Shaping a minibinder against a HEPN domain protein

A phenylalanine sits on a helix of the HEPN AbiU2-like domain-containing protein from Paraburkholderia, offering its aromatic ring to whatever docks there. It belongs to a site built from several helices and two loops, and facing that site is a 70-residue minibinder that presents four beta strands. Every structure here is computed, and every verdict on binding comes from a prediction about the interface rather than from a measurement.

The target sequence: MDSAKVIAEIEAQVNAAMDEASRAIAFHESWRPMAYDEELHKRMGNSFAAGTFVVIRQALRREMLLALLRVWDDQQKSLSLRRTFEALRIPAVLDALIEKRTKDRTGSKAFDKILAEHIAGSCTDYIKKAGDLFDKYWKKGEASHVMQHLHVLRNTMLAHNQLAPQRVKGKDARDDEIEAFYRDTRTIVECLLHAVHATALDMNDTQGVYETYARFFWESVRGESTPGHPSYRAPFDSTGVEQ

The starting binder: MLELSDEELADITRSNLSEGVRILKVKPYFFRARGIDYGLVIVRYLDANGRLFIQKFIVDIGKRRVVYSL

Predicted complex (target, then binder):
């Protein structure tokens, strides 16, 4: 086994996962006011603009879920959490990663030992935390029904011309379970960035940026009552006042 | 004890960061071990897409080079 090649593949897979998680955050925060902001819903009202609002809300949710599922997809040649964890769980691969992280020595045997032990412990802890979260959703995990449900939704979203929709056996995923899956996927990626690249993407900062963008955008959005709309009521409805 | 400016530390740590990143802040903590001056250097930077990263380095101050990424 060529450990250097395997490590390079893991590094590329973690980078791809980071990019997909970042897309998921952007879509999630752009969508969230459309789902939950009651004042925004009131401002849309019974306007013709409400139709486009619903279309955009659905598209943003779809893209967010698709980005998450690409992180977990076992069939993509460029990204696979399963293959990443299979590789990182091989002791020789983990040892090679730690050696790469600790190869630049200070020349002080005692100081190098302290730092190498810290780095090795940190890598091991992050990989275990991420792996436990991966196992929660994968195959026989306690939340694997969430993954099964999302796979059916993905197939439905992508296959508009299916003659018969796929049916999910077992329990559907609740919204809170999908949100937990989203947060757990972010945590997996953060842990892998720490272990593999010795870096921290500040996903809370990313979330805050897109939350701010979405707030300013949606605050300006409103619908209008128009005479052509079925729910329109004229301000004056009789009397003989010349219009 | 030897110390370096934030600009000097940014230059030293840049070689350990991806191309095209923009360093926002460098926060050093200087210390001495076994007669050698080091810095624990926390670097905050943006990638080309504006994503905020944080990376920690151990820098050998006298040799002006990164010896570990934490």
């Amino acid at each position: 086994m060529d450990s250097a090649k395997v490590i390079a593949e893991i590094e590329a897979q973690v980078n791809a996962a980071m990019d997909e998680a970042s897309r998921a955050i952007a879509f999630h925060e752009s969508w969230r006011p459309m789902a939950y902001d009651e004042e925004l819903h009131k401002r849309m009202g019974n306007s013709f603009a409400a139709g486009t609002f619903v279309v955009i809300r659905q598209a943003l949710r779809r893209e967010m879920l698709l980005a998450l599922l690409r992180v977990w997809d076992d069939q993509q040649k460029s990204l696979s959490l399963r293959r990443t964890f299979e590789a990182l769980r091989i002791p020789a691969v983990l040892d090679a990663l730690i050696e790469k992280r600790t190869k630049d020595r200070t020349g002080s045997k005692a100081f190098d030992k302290i730092l190498a032990e810290h780095i090795a412990g940190s890598c091991t802890d992050y990989i275990k935390k991420a792996g436990d979260l991966f196992d929660k959703y994968w195959k026989k995990g306690e939340a694997s029904h969430v993954m099964q449900h999302l796979h059916v939704l993905r197939n439905t979203m992508l296959a508009h011309n299916q003659l018969a929709p796929q049916r999910v056996k077992g329990k559907d995923a609740r919204d809170d379970e999908i949100e937990a899956f989203y947060r757990d996927t972010r945590t997996i990626v953060e842990c892998l960035l720490h272990a593999v690249h010795a870096t921290a993407l500040d996903m809370n900062d990313t979330q805050g940026v897109y939350e701010t963008y979405a707030r300013f955008f949606w605050e300006s959005v409103r619908g209008e009552s128009t005479p052509g709309h079925p729910s329109y009521r004229a301000p004056f409805d009789s009397t003989g006042v010349e219009q | 004890m030897l110390e370096l400016s934030d600009e000097e530390l940014a230059d030293i740590t840049r070689s350990n960061l991806s191309e095209g990143v923009r360093i926002l802040k460098v926060k050093p903590y200087f210390f001495r071990a076994r007669g050698i001056d080091y810095g624990l250097v926390i670097v905050r930077y943006l990638d080309a897409n504006g994503r905020l990263f944080i990376q920690k380095f151990i820098v050998d101050i006298g040799k002006r080079r990164v010896v570990y990424s934490l």

Each variant is made from the best design so far, called the parent sequence, and is compared with it. Substitutions are always in the binder.

The binder's F53, on strand 3, rests against the target's M18 and L201. What is the expected affinity change for F53V? A large decrease. The variant has no reliably predicted position on the target, so there are no new contacts to read. Valine is hydrophobic too, but it is probably too short to fill the space between those two side chains.

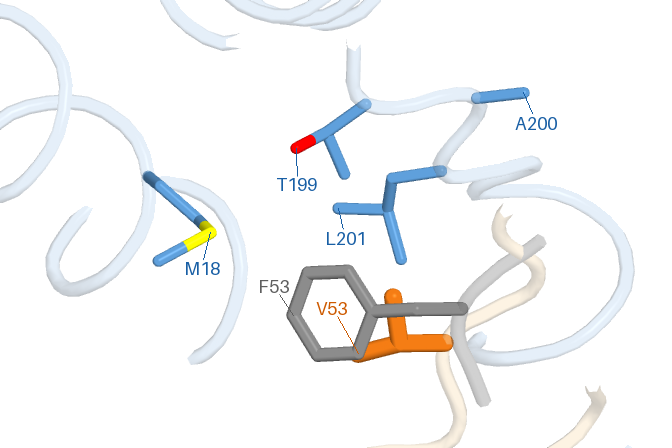
F53V, with the old side chain in gray, the new one in orange, and target residues M18, T199, A200 and L201 in blue. Dashes in these pictures mark polar contacts in a single prediction; the text goes by what most predictions agree on, which may be fewer bonds.

In a binder loop, R34 grazes the target's S108 and A110, while I54 on strand 3 pairs its backbone with the target's A200. Would R34D and I54T together make the binder better? Probably, yes, and this predicted improvement becomes the parent sequence. D34 settles against target S108, T54 keeps the backbone bond, and the binder's A33 now meets the target's phenylalanine, F111. A shorter loop residue may allow a closer approach, but neither substitution can take the credit alone.

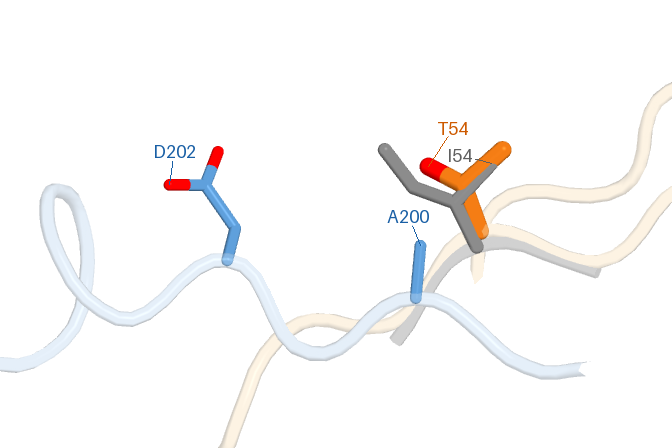
I54T, shown with target residues A200 and D202.

A33, on strand 1, has only a methyl group to offer the target's F111. Is A33I predicted to improve on the parent sequence? Yes, and it is carried forward. Isoleucine lies against the same ring, and the binder's Y38 gains a hydrogen bond to the backbone of target T106. The larger side chain likely covers more of the aromatic surface, shielding it from water.

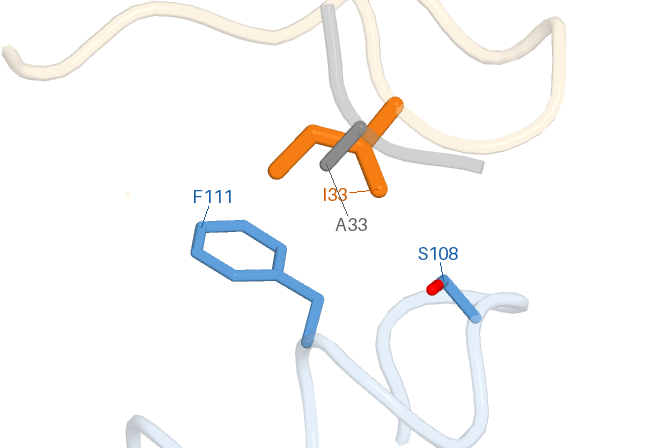
A33I beside the target's S108 and F111.

With I33 now against the target's F111, would I33K make modelled binding worse or better? Neither, so isoleucine stays. Lysine still touches the ring, presumably through the hydrocarbon stretch below its charged tip. Elsewhere, the binder's Y45 and the backbone of its T54 gain hydrogen bonds to target T199, while its I58 loses contact with F111.

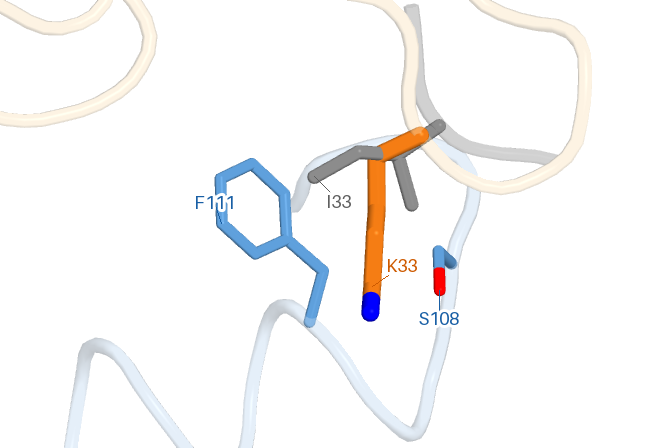
I33K beside the target's S108 and F111.

I33H offers the target's F111 a polar ring in place of isoleucine. Is predicted binding lower or higher? Essentially the same. Histidine keeps that contact, and the same bonds to target T199 appear. On the other side of the ledger, the binder's D34 and I58 come away from target S108 and F111, and its Y38 loses the bond to target T106. These changes may roughly cancel.

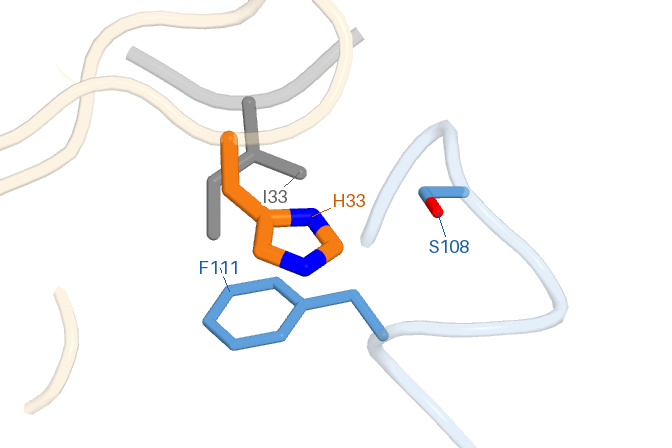
I33H with target residues S108 and F111.

On strand 4, the binder's S69 uses its backbone to hydrogen-bond with the target's R101. Suppose S69P were present. Would this be a poorer binder? No, it is predicted to be about as good as before, and serine is retained. Proline leans on target A198 instead, and the binder's Y68 loses a hydrogen bond to target D112. The new nonpolar contact may make up for the lost polar ones.

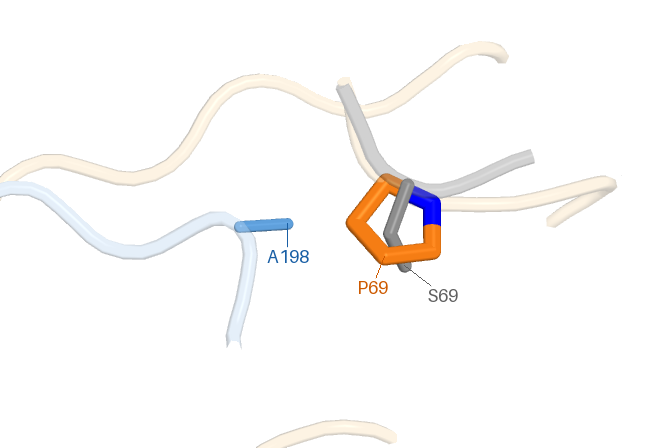
S69P next to the target's A198.

The binder's R51, on strand 3, lies along target M18 and L201, forms a salt bridge with D19 and hydrogen-bonds to S22. Its Y68, on strand 4, nestles among target T102, T106, L115 and I119, bonding to D112 and the backbone of D104. What affinity change is expected from R51M with Y68R? A large decrease.

M51 touches target S22, L201 and T206 but cannot form the salt bridge, and the binder's L52 loses its backbone pairing with target D202. R68 gains a salt bridge to target D112, yet gives up T106 and I119 and sits near the positive charge of R105. Either substitution could be costly, and this variant does not separate them.

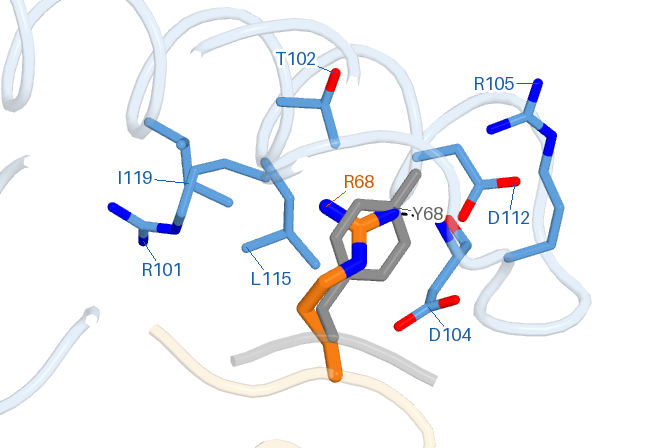
Y68R among target residues including T102, D104, R105, D112 and L115.

Would R51S alone, replacing the arginine that reaches the target's M18, D19, S22 and L201, make the binder better? Probably not; the prediction is far worse. Serine only brushes target S22 and T206. The backbone bond between binder L52 and target D202 is again among the losses, and a new salt bridge from binder R44 to target D205 does not compensate. Arginine seems to supply both a long stem for packing and a charged end for pairing, and serine has neither.

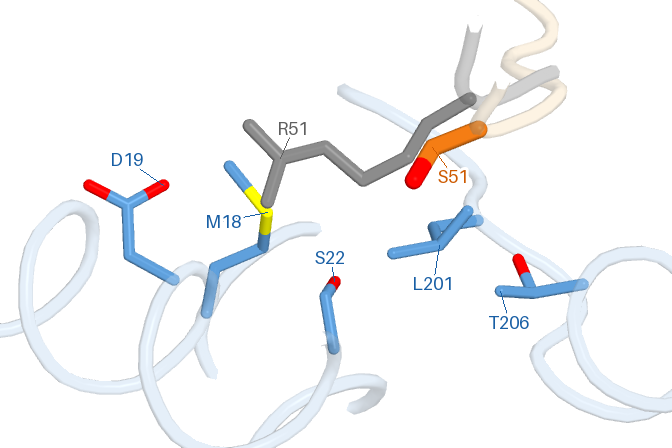
R51S with the target's M18, D19, S22, L201 and T206.

I33V trims one carbon from the isoleucine that lies on the target's F111. Is this variant predicted to be an improvement? No, it is roughly equal, and the parent sequence stands. Valine holds the contact, and the binder's Y45 and T54 pick up bonds to target T199. A small branched side chain is apparently enough here.

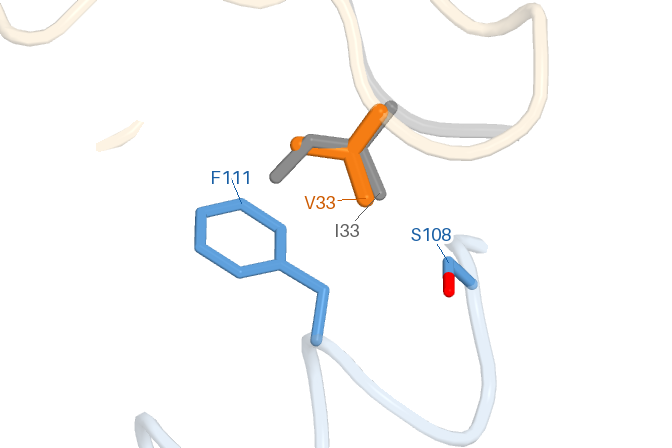
I33V alongside target residues S108 and F111.

The binder's L52, on strand 3, pairs its backbone with target D202 and touches both D202 and D205, while its S69 bonds to target R101. Would L52R with S69R make computed binding worse or better? Neither, and the pair is not kept. R52 preserves the backbone bond and forms salt bridges with both aspartates, while R69 only skims target R101, I119, H197 and A198. Surface salt bridges often gain little because the charges are already comfortable in water, though a gain at one position could also be masking a loss at the other.

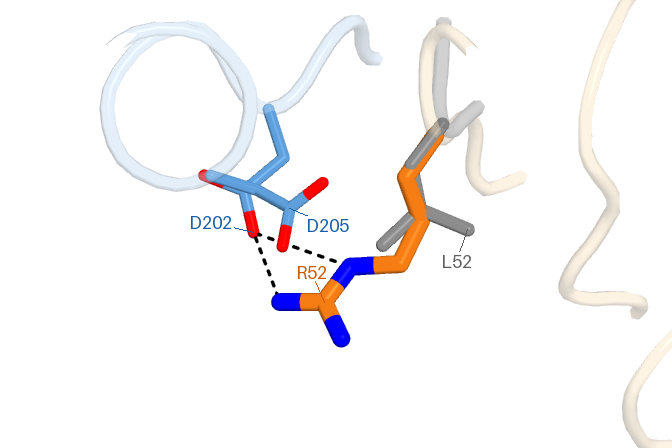
L52R with the target's D202 and D205.

R51Q replaces the binder's partner for target M18, D19, S22 and L201, and R65L changes a strand 4 residue in glancing contact with target R105. Is predicted binding lower or higher with both? Lower. Q51 retains only the hydrogen bond to target S22, L65 finds no consistent partner, and binder L52 again loses its backbone bond. Given the serine result, position 51 is the likelier cause, although R65L may contribute.

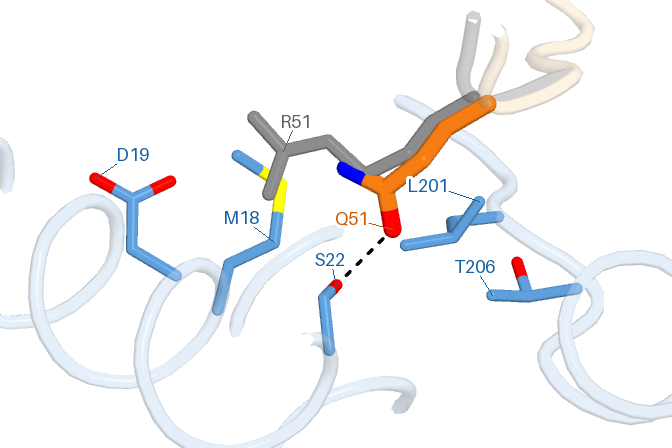
R51Q with target residues M18, D19, S22, L201 and T206.

Suppose I33Y put a large aromatic ring where isoleucine meets the target's F111. Would the binder become poorer? No, it is expected to do about as well, so I33 remains. Tyrosine spreads across target A110, F111 and I114, while the binder's I58 loses its hold on F111. Once this position is larger than alanine, extra bulk seems to add little.

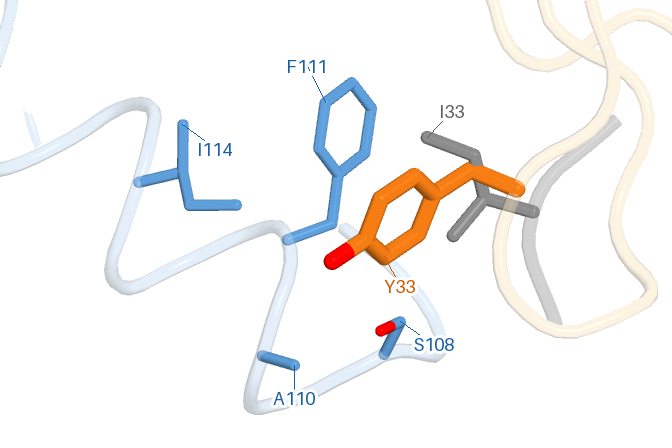
I33Y with the target's S108, A110, F111 and I114.

On strand 2, the binder's Y38 presses against target T106 and F111 and hydrogen-bonds to the T106 backbone. What is the expected affinity change for Y38F? An increase, and this variant becomes the parent sequence. The ring keeps both packing contacts without its hydroxyl. The binder's Y45 and T54 bond to target T199 and its R65 forms a salt bridge with target D104, while its Q55 and S69 lose bonds to target A198 and R101. The hydroxyl's bond may not have repaid the cost of taking it out of water, or removing it may let the sheet settle differently.

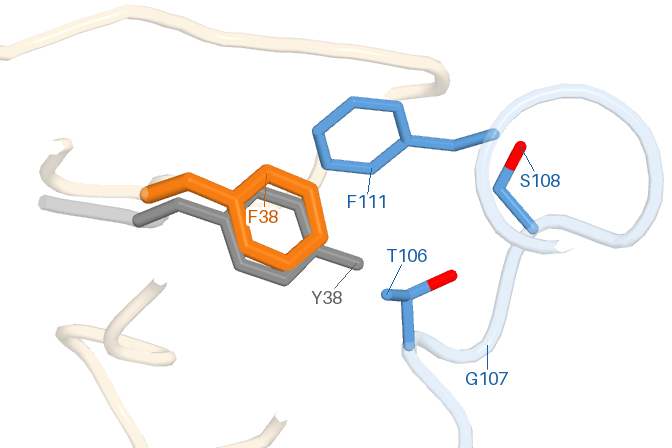
Y38F beside target residues T106, G107, S108 and F111.

The binder's T54 now bonds through its backbone to both T199 and A200 of the target. Would T54N make the binder better? Probably not; the modelled result is worse. Asparagine keeps the A200 bond and adds one to target D202, but neither it nor binder Y45 bonds to T199, and binder R51 loses its bond to target S22. New contacts with target D205 and Y210 do not offset this. Beta-branched residues such as threonine and isoleucine suit strands better than asparagine does, which may matter where the backbone does the pairing.

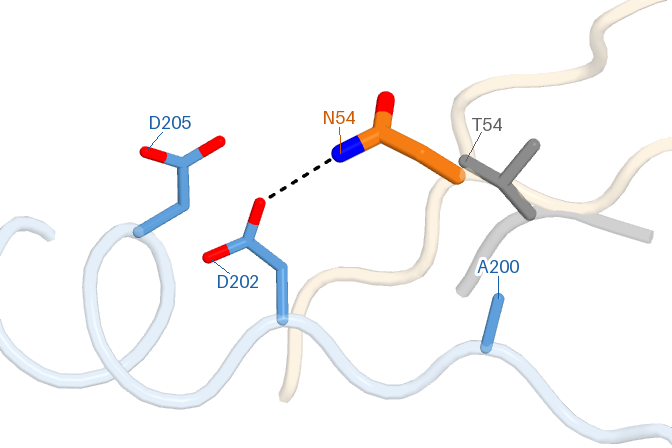
T54N with the target's A200, D202 and D205.

In the parent sequence, F53 covers target M18, T199 and L201, and Y68 sits among target T102, T106, L115 and I119 while bonding to D112. Is F53M with Y68E predicted to be an improvement? No, a step backward. M53 reaches the same residues as before, but E68 touches only target T102, and the binder's V67 loses a backbone bond to target K103. Glutamate looks ill suited to a partly hydrophobic patch that already has an aspartate beside it.

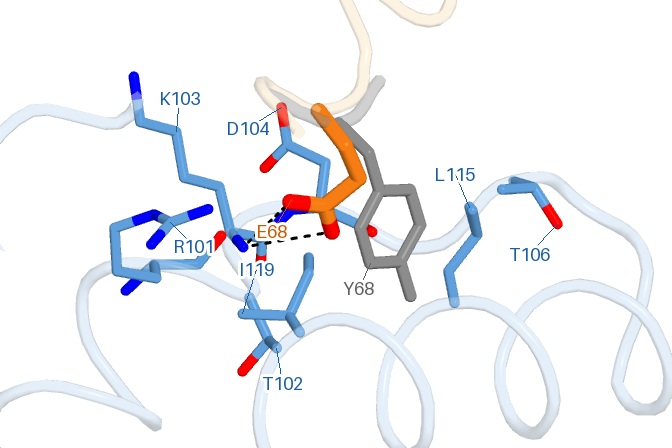
Y68E among target residues including T102, K103, T106, L115 and I119.

The binder's L52 lies against target D202 and D205, and its V67, on strand 4, pairs backbones with target K103 and D104. Would L52Y with V67Y make predicted binding worse or better? Worse. Y52 keeps its backbone bond to D202 and touches target D205 and V209. Y67 rests on target R105 and T106, but its backbone pairing is gone. That loss is a plausible cause, though binder R51 also leaves target L201, and the effects of the two tyrosines cannot be told apart.

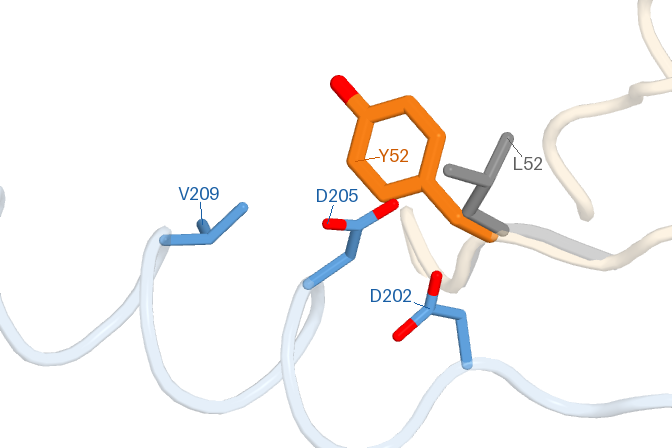
L52Y with target residues D202, D205 and V209.

F53M on its own swaps the ring over the target's M18, T199 and L201 for a flexible chain. Is computed binding lower or higher? Essentially the same, so phenylalanine stays. Methionine touches the same residues, suggesting that hydrophobic reach matters more here than aromaticity. This also points to Y68E as the main liability when the two were combined.

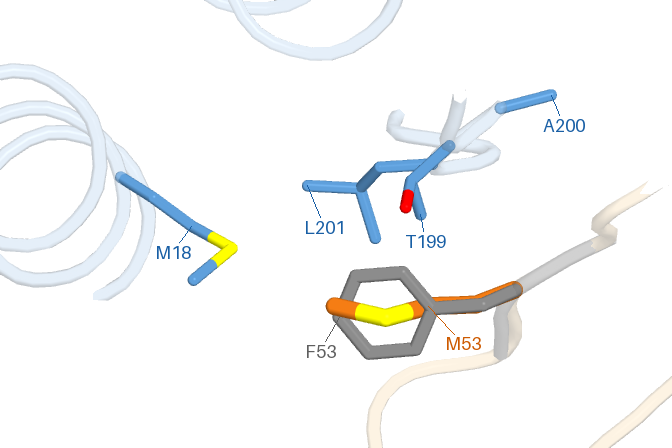
F53M beside the target's M18, T199, A200 and L201.

The best design of the series carries A33I, R34D, Y38F and I54T. It is predicted to bind far better than the starting binder, and its interface is modelled with confidence.

Its sequence: MLELSDEELADITRSNLSEGVRILKVKPYFFRIDGIDFGLVIVRYLDANGRLFTQKFIVDIGKRRVVYSL

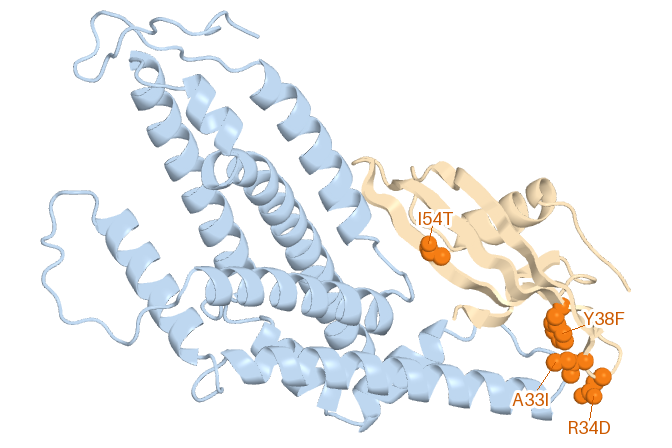
The whole final complex, with the target in pale blue, the binder in pale orange, and the side chains that differ from the start as orange spheres.

What does this target want from a binder? The predictions favor strands that pair with its two loops: binder positions 52 and 54 against target D202 and A200, and positions 67 and 69 along target R101 to D104. Beta-branched residues fit at 54 and 67. Around that framework, they favor arginine at 51 to meet target D19 and S22, and a long hydrophobic side chain, phenylalanine or methionine, at 53 over target M18 and L201. Tyrosine looks best at 68, between target D112 and the nonpolar L115 and I119, although it was only ever replaced alongside another substitution.

Around the target's F111, the predictions prefer phenylalanine to tyrosine at binder position 38, and something larger than alanine at 33, where quite different chemistries do equally well. Aspartate at 34 and threonine at 54 are supported as a pair. The choices to avoid, as modelled, are a neutral replacement at 51, a side chain as short as valine at 53, asparagine at 54, probably a charge of either sign at 68, and tyrosines at 52 and 67 together.